Client: An arginine on a loop of the target, TonB from Pseudomonadota, sits beside a patch of valines. How does this nanobody meet it?
Target sequence: MQHAFHRALNVAAIAAAMALSQPVFAGNPIKRVDPVYPAEAARAGTTGYVEVEYSVGPDGKVTDVSVVDAKPGRVFVAAAVKAVKQWEFAPGESHGKVKLEFKL
Starting nanobody: QVQLVESGGGLVQVGGSLRLSCVVSGSTIRNQQIGWYRQAPGKRREMVADIITDNYIDYAGSVKGRFTISRDNAKKTSYLQMNNVKPEDTGVYYCRLELKPAYWGQGTQVTVSS

Predicted starting complex, target first:
């Protein structure tokens, strides 16, 4: 089980200079919500992962989530997406990617 | 208050087509999980199609290739296009919006006749 003690330790996120128009990558979330393990998967002993990309709006909230990879196929995707949509980051637009592991 | 209202159900001949609509009021559907479920008499409600994200749509194996789910965020509406319907597609079709908590519509009856 993943636990939500990941905190934004520093705002050493790469500052995108306006002159270069580089994307801003999010650091660690300041609020992290753990995914809820799907009950059928827990009963069957199924483990896996979901890798997602996400956008962070000016208020630090997640605005978009896209699935990059998931195994097994669809088992964990809804749980992972629902969790990431509840994460919060430091204010300012940014983007991130994370691999959420589902282990029993 | 969030409400979901399904429409477009009715009688359809085997092999025919039908389009269901689910209009959502009281919430955006942009970036929200929204899907369609169905229930035949005496059976459990089952997922038919589910937009988890815009790039990840889940279909029940029994409808894949025949049904297409879509949405129009501006109209707050999800559609289920049902093509090549079969008798086993008969049932009440429900729209589901995954918020905290999930919201369901009242359902719309689809009956496939020979």
């Amino acid at each position: 089980m993943q636990h939500a003690f990941h905190r934004a330790l520093n705002v050493a996120a790469i500052a995108a200079a306006m002159a270069l128009s580089q994307p801003v990558f999010a650091g660690n979330p300041i609020k992290r919500v753990d995914p809820v393990y799907p009950a059928e998967a827990a009963r069957a002993g199924t483990t896996g992962y979901v890798e997602v990309e996400y956008s962070v709006g000016p208020d630090g909230k997640v605005t978009d989530v896209s699935v990059v990879d998931a195994k097994p196929g669809r088992v964990f995707v809804a749980a992972a997406v629902k969790a990431v949509k509840q994460w919060e980051f430091a204010p300012g637009e940014s983007h991130g990617k994370v691999k959420l592991e589902f282990k029993l | 208050q969030v409400q979901l209202v399904e429409s477009g159900g009715g009688l359809v001949q085997v092999g025919g087509s039908l389009r269901l609509s689910c209009v959502v009021s009281g919430s955006t559907i942009r970036n929200q999980q929204i899907g369609w479920y169905r229930q035949a008499p005496g059976k459990r409600r089952e997922m038919v199609a589910d937009i988890i994200t815009d790039n990840y749509i889940d279909y029940a194996g029994s409808v894949k290739g025949r049904f297409t789910i879509s949405r129009d965020n501006a109209k707050k509406t999800s559609y289920l296009q049902m093509n090549n319907v079969k008798p086993e597609d008969t049932g009440v079709y429900y729209c589901r919006l995954e918020l905290k908590p999930a919201y369901w519509g009242q359902g719309t009856q689809v009956t496939v006749s020979s």

Consultant: Its CDR2 lies against that arginine, Arg74, and the neighboring strand and helix, while CDR1 and CDR3 reach the target's Asp64, Lys82, Lys85 and Gln86. Numbering is sequential along each chain, without an antibody scheme. Every structure and outcome here is a computed prediction, with nothing measured experimentally.

Client: Take L99G + K100W in CDR3. Leu99 has no lasting target contact, and Lys100 rests against and hydrogen-bonds to the target's Gln86. Does this mutant hold on as well as the start?

Consultant: Yes, about as well, by prediction, so the start remains the incumbent, our best design so far. Gly99 makes no lasting contact either, Trp100 leans on the target's Lys82, and the binder's Glu98 gains a salt bridge to Lys85. These may offset losing Gln86.

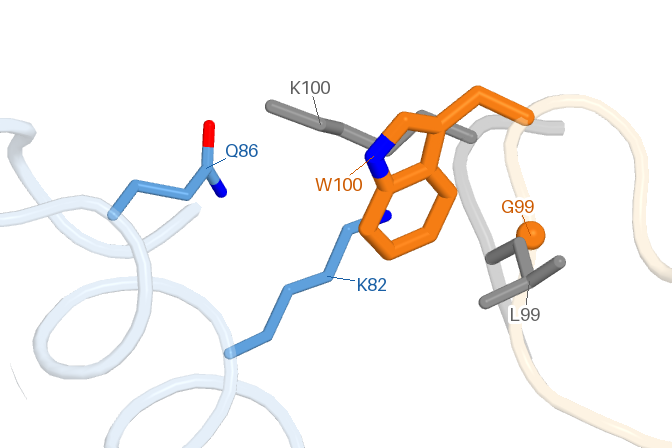
L99G + K100W near the target's Lys82 and Gln86, with old side chains gray, new ones orange and target residues blue. The close-ups each come from a single predicted structure, whose polar contacts are dashed; the text follows the consensus of the predictions, so the two can differ.

Client: Asn31 in CDR1 hydrogen-bonds to the target's Asp64 and Thr63 backbone, and through its own backbone to Lys85. Asp58 in CDR2 forms a salt bridge with Arg74. Would you expect N31E + D58L to help?

Consultant: No, it should hinder engagement severely. The mutant has no reliable modelled placement. Glutamate would bring negative charge beside Asp64, and leucine cannot form a salt bridge, but the effects can't be separated.

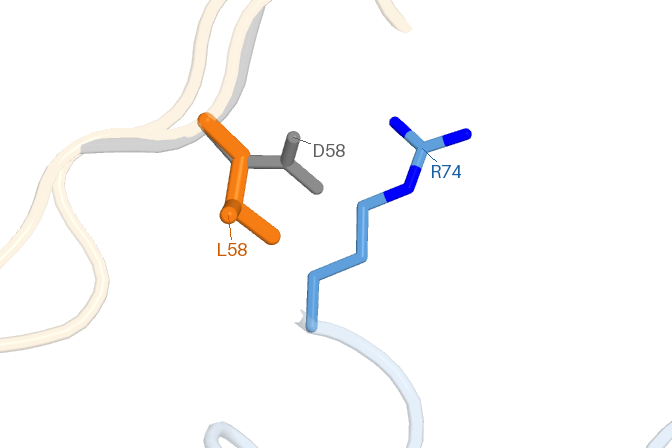
D58L beside the target's Arg74, with the mutant overlaid on the earlier pose.

Client: Rate N55L. In CDR2, Asn55 sits against the target's Ser66 and hydrogen-bonds to the backbone of Val67.

Consultant: Very harmful, most likely, with no dependable binding arrangement predicted. Leucine is similar in size but lacks the amide, so it would probably cover a polar backbone group on the strand without satisfying it.

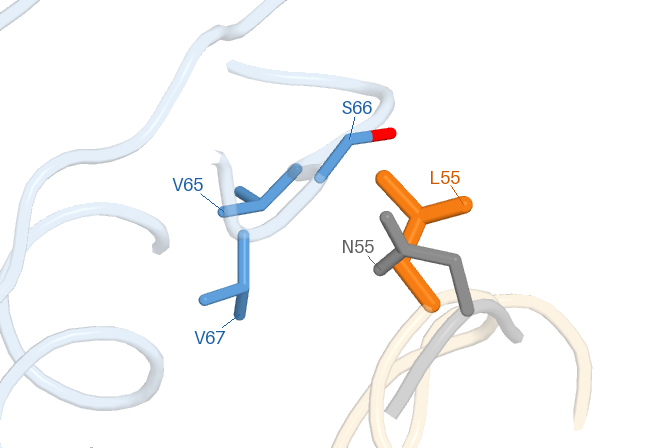
N55L overlaid on the earlier pose, by the target's Val65, Ser66 and Val67.

Client: Gln33 in CDR1 only grazes the target's Lys85. With Q33H, is the grip as good as before?

Consultant: Yes, and it is predicted to be far better, making this the incumbent. His33 brushes Ala78 and Lys85 on the target's helix. Such light contacts don't explain so large a gain, though the compact ring may help settle the binder's loops.

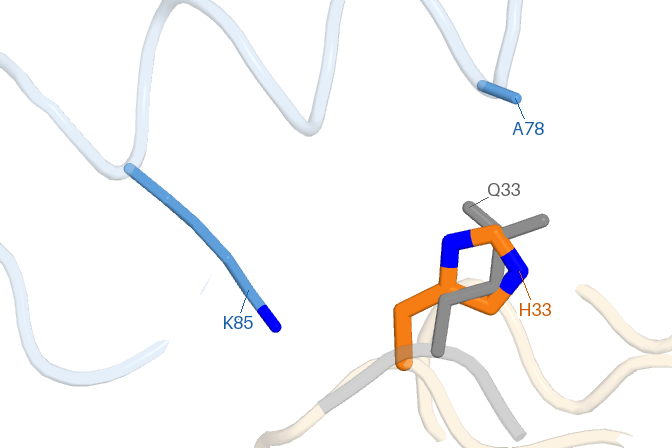
Q33H with the target's Ala78 and Lys85.

Client: Glu98 in CDR3 lies against the target's Lys82 in a salt bridge. Should E98N help engagement?

Consultant: No, the prediction is much worse. Asn98 scarcely reaches Lys82. Being shorter and neutral, it gives up both reach and charge, which suggests that this lysine needs an acidic partner long enough to meet it.

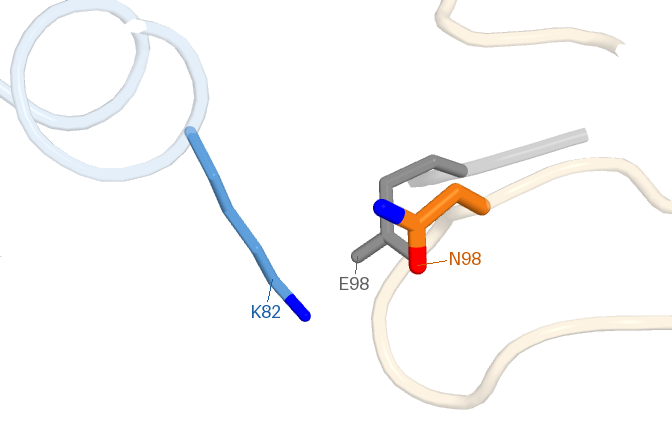
E98N next to the target's Lys82.

Client: How do you rate Y56N? Tyr56 in CDR2 nestles among the target's Val67, Arg74 and Val77, hydrogen-bonding to the backbone of Gly73 and Arg74.

Consultant: Strongly harmful, in all likelihood. No convincing complex emerges. A small polar amide presumably cannot replace a broad ring, which covers the valines and offers a flat face to the arginine.

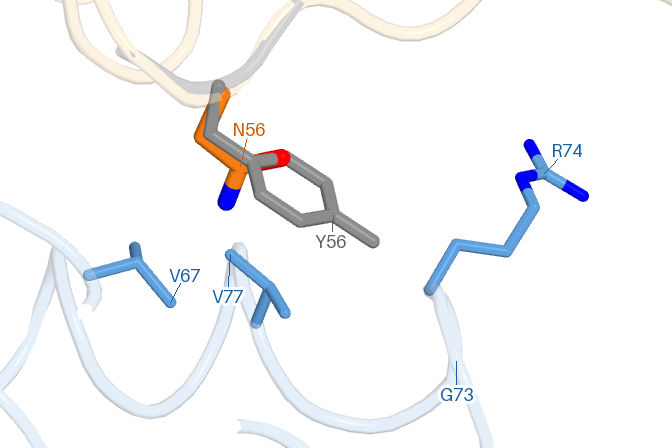
Y56N overlaid on the earlier pose, among the target's Val67, Gly73, Arg74 and Val77.

Client: Now I52V + Y56D. Ile52 in CDR2 presses against Val77, Ala78 and Val81 of the target's helix, and Tyr56 occupies the spot just described. Does the mutant hold on as well?

Consultant: No, its predicted hold is far poorer, and its position is uncertain. Valine trims the hydrophobic contact, while aspartate removes the ring and puts charge near valines. A nearby arginine is apparently not enough to compensate, though neither change can be blamed alone.

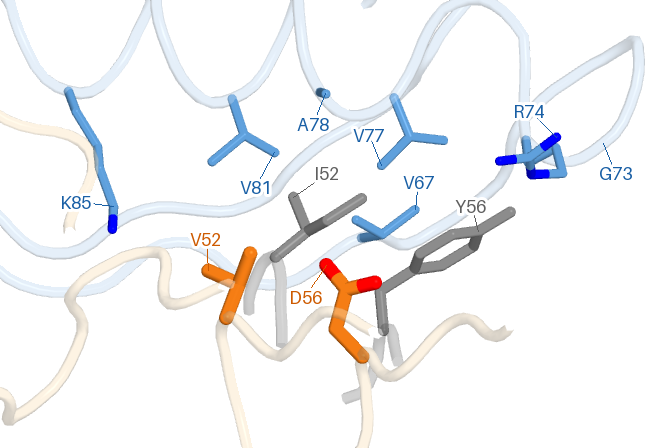
I52V + Y56D overlaid on the earlier pose, with the target's Val67, Arg74, Val77, Ala78 and Val81.

Client: Pro101 in CDR3 has no persistent contact with the target. Would you expect P101S to help?

Consultant: Yes, it should help, and it joins His33 in the incumbent. Ser101 also stays off the target, but the backbone of neighboring Lys100 gains a hydrogen bond to Lys82. Removing proline's constraint may let the loop adjust, even though Lys100 now approaches the like charge of the target's Lys31.

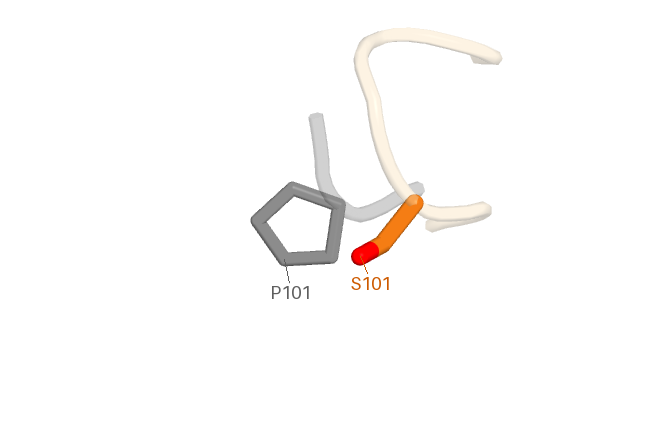
P101S, with no target residue near enough to draw.

Client: Rate Y56M. In this incumbent, Tyr56 contacts the target's Val67, Arg74 and Val77 and hydrogen-bonds to the Gly73 backbone.

Consultant: Most likely very harmful. Met56 touches the same side chains, but the bond to Gly73 goes, as does one between the binder's Asn55 and Ser66. Hydrophobicity alone seems insufficient: a flexible chain may fill this space less well than a rigid ring.

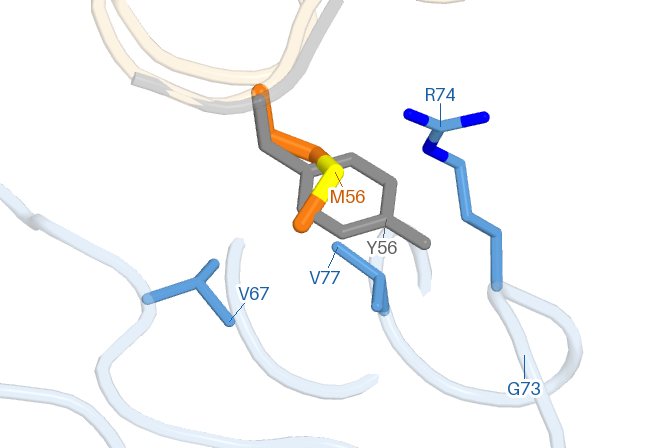
Y56M among the target's Val67, Gly73, Arg74 and Val77.

Client: What about Y56F + D58G? Tyr56 has those same contacts, and Asp58 lies against the target's Arg74 in its salt bridge. Is the hold maintained?

Consultant: Yes, and the predicted hold improves, so both changes enter the incumbent. Phe56 keeps the contacts with Val67, Arg74 and Val77 without the hydrogen bond. Gly58 hardly meets Arg74, which gains a salt bridge to the binder's Asp50. Removing one aspartate may free the arginine to pair with another, although this mutant alone can't assign the credit.

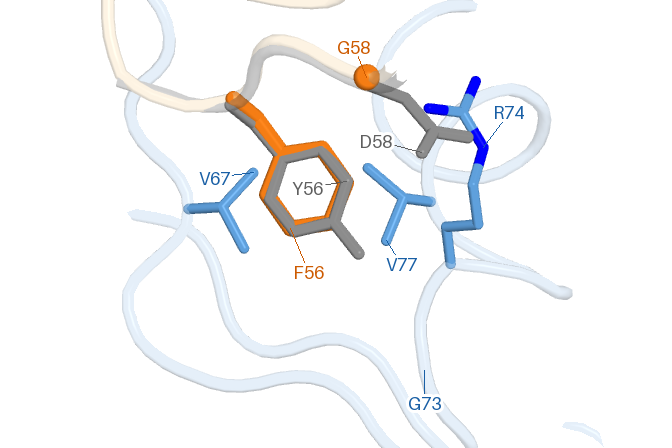
Y56F + D58G with the target's Val67, Gly73, Arg74 and Val77.

Client: Asp50 in CDR2 now pairs with the target's Arg74. Lys100 is near the target's Lys31 and bonds to Lys82 through its backbone. Would D50Y + K100T help engagement?

Consultant: No, it should hinder it greatly, and the mutant finds no well-defined placement. Tyrosine replaces the arginine's acidic partner with bulk, a plausible cause, but threonine could also disturb CDR3.

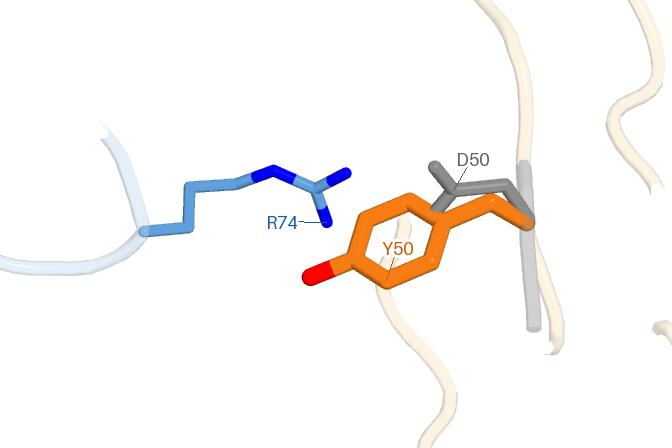
D50Y by the target's Arg74, with the mutant overlaid on the earlier pose.

Client: Give me a rating for N55D + F56R. Asn55 hydrogen-bonds to the target's Ser66 and Val67 backbone, and Phe56 sits against Val67, Arg74 and Val77.

Consultant: Severely harmful, most likely, with no trustworthy complex modelled. Aspartate cannot donate a hydrogen bond as the amide can, and arginine brings positive charge beside Arg74 while removing the ring. Either could be responsible.

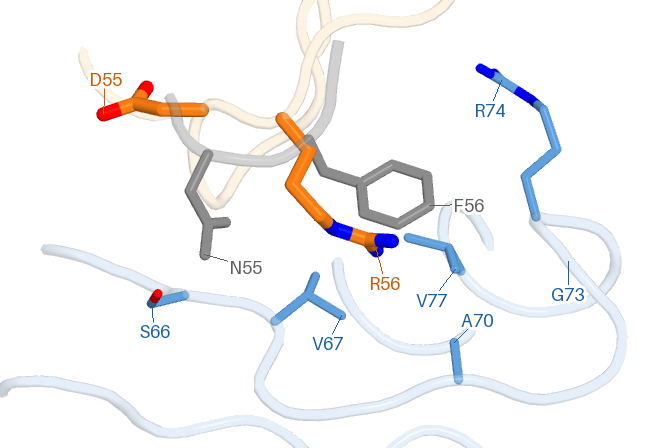
N55D + F56R overlaid on the earlier pose, near the target's Ser66, Val67, Arg74 and Val77.

Client: Asn31 rests against the target's Thr63 and Asp64, hydrogen-bonding to both, and its backbone bonds to Lys85. Does N31M hold on as well as the incumbent?

Consultant: No, it is predicted to hold far less well. Met31 has no lasting target contact. The binder's Gln32 trades its hydrogen bond to Lys85 for simple contact, and Lys100 settles against Gln86. The asparagine's polar bonds probably anchor CDR1 in a way methionine cannot.

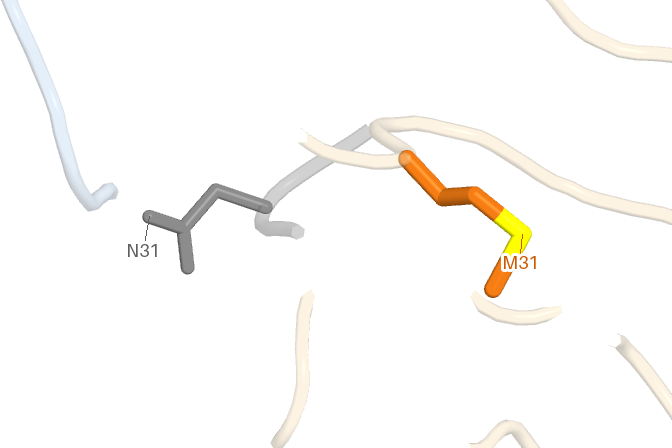
N31M, with the old binder overlaid on the new pose and no target residue near enough to draw.

Client: Phe56 contacts the target's Val67, Arg74 and Val77. Would you expect F56Y, restoring the hydroxyl, to help?

Consultant: No, predicted engagement seems unaffected, and the incumbent keeps phenylalanine. Tyr56 meets the same residues, while the binder's Asn31 no longer leans on Thr63. The ring therefore appears to matter more than the hydroxyl. Since Gly58 is present with either ring, D58G probably supplied the earlier gain.

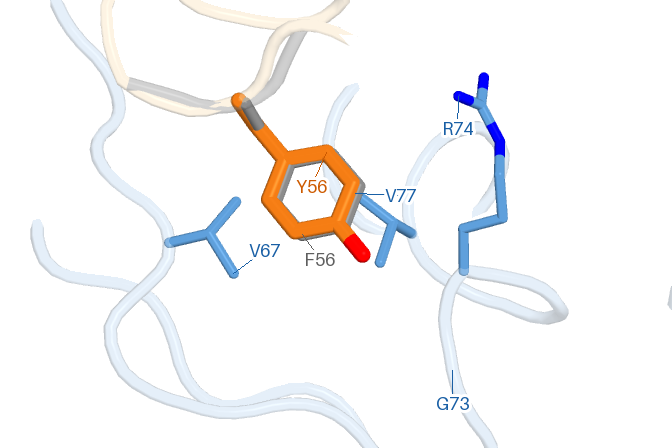
F56Y among the target's Val67, Gly73, Arg74 and Val77.

Client: Rate I52L + L99R. Ile52 covers the target's Val77, Ala78 and Val81, while Leu99 just skims Lys82.

Consultant: Very harmful, most likely, and the predictions don't settle on a binding arrangement. Leucine branches differently and may fit the helix poorly, while arginine adds positive charge near Lys82. Their shares remain unresolved.

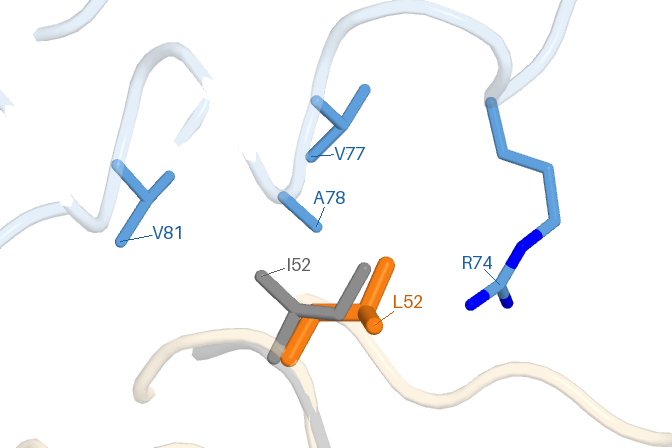
I52L overlaid on the earlier pose, by the target's Arg74, Val77, Ala78 and Val81.

Client: Asn55 lies against the target's Ser66, hydrogen-bonding to it and to the Val67 backbone. With N55H, does the binder hold on as well?

Consultant: No, the modelled hold is much weaker. His55 still touches Ser66 but makes neither bond, and the binder's Asn31 loses its bond to Asp64 and its close fit against Thr63 and Asp64. Polarity alone seems inadequate, and the larger ring may displace the binder along the strand.

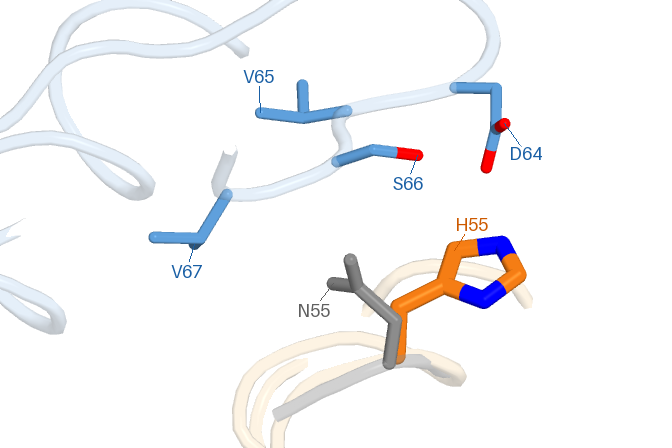
N55H beside the target's Asp64, Val65, Ser66 and Val67.

Client: Which design comes out best overall?

Consultant: The one carrying Q33H + Y56F + D58G + P101S. It is predicted to bind far better than the start, with a confidently modelled interface.
Final nanobody: QVQLVESGGGLVQVGGSLRLSCVVSGSTIRNQHIGWYRQAPGKRREMVADIITDNFIGYAGSVKGRFTISRDNAKKTSYLQMNNVKPEDTGVYYCRLELKSAYWGQGTQVTVSS

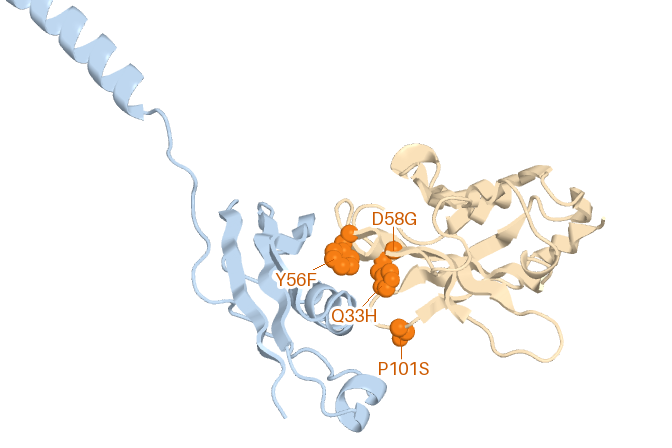
The whole final complex, with the target pale blue, the binder pale orange and side chains that differ from the start as orange spheres.

Client: What does this target want from a binder?

Consultant: The predictions favor asparagines at binder positions 31 and 55, hydrogen-bonding along the target's strand from Thr63 to Val67. Beside it they favor an aromatic ring at 56, phenylalanine or tyrosine, against Val67, Arg74 and Val77. Ile52 and Thr53 cover the adjoining hydrophobic surface around Val81, although Ile52 is never changed alone and Thr53 is untested.

The target's basic residues appear to want well-placed acids: Glu98 for Lys82, and Asp50 for Arg74 with glycine at 58. Histidine at 33 and serine at 101 are favored despite little or no direct contact. The predictions argue against swapping either asparagine for a hydrophobic residue, putting histidine at 55, losing the ring at 56 or removing the acid at 98. Less certainly, since the evidence comes from paired changes, avoid placing like charges beside Asp64, Arg74 or Lys82.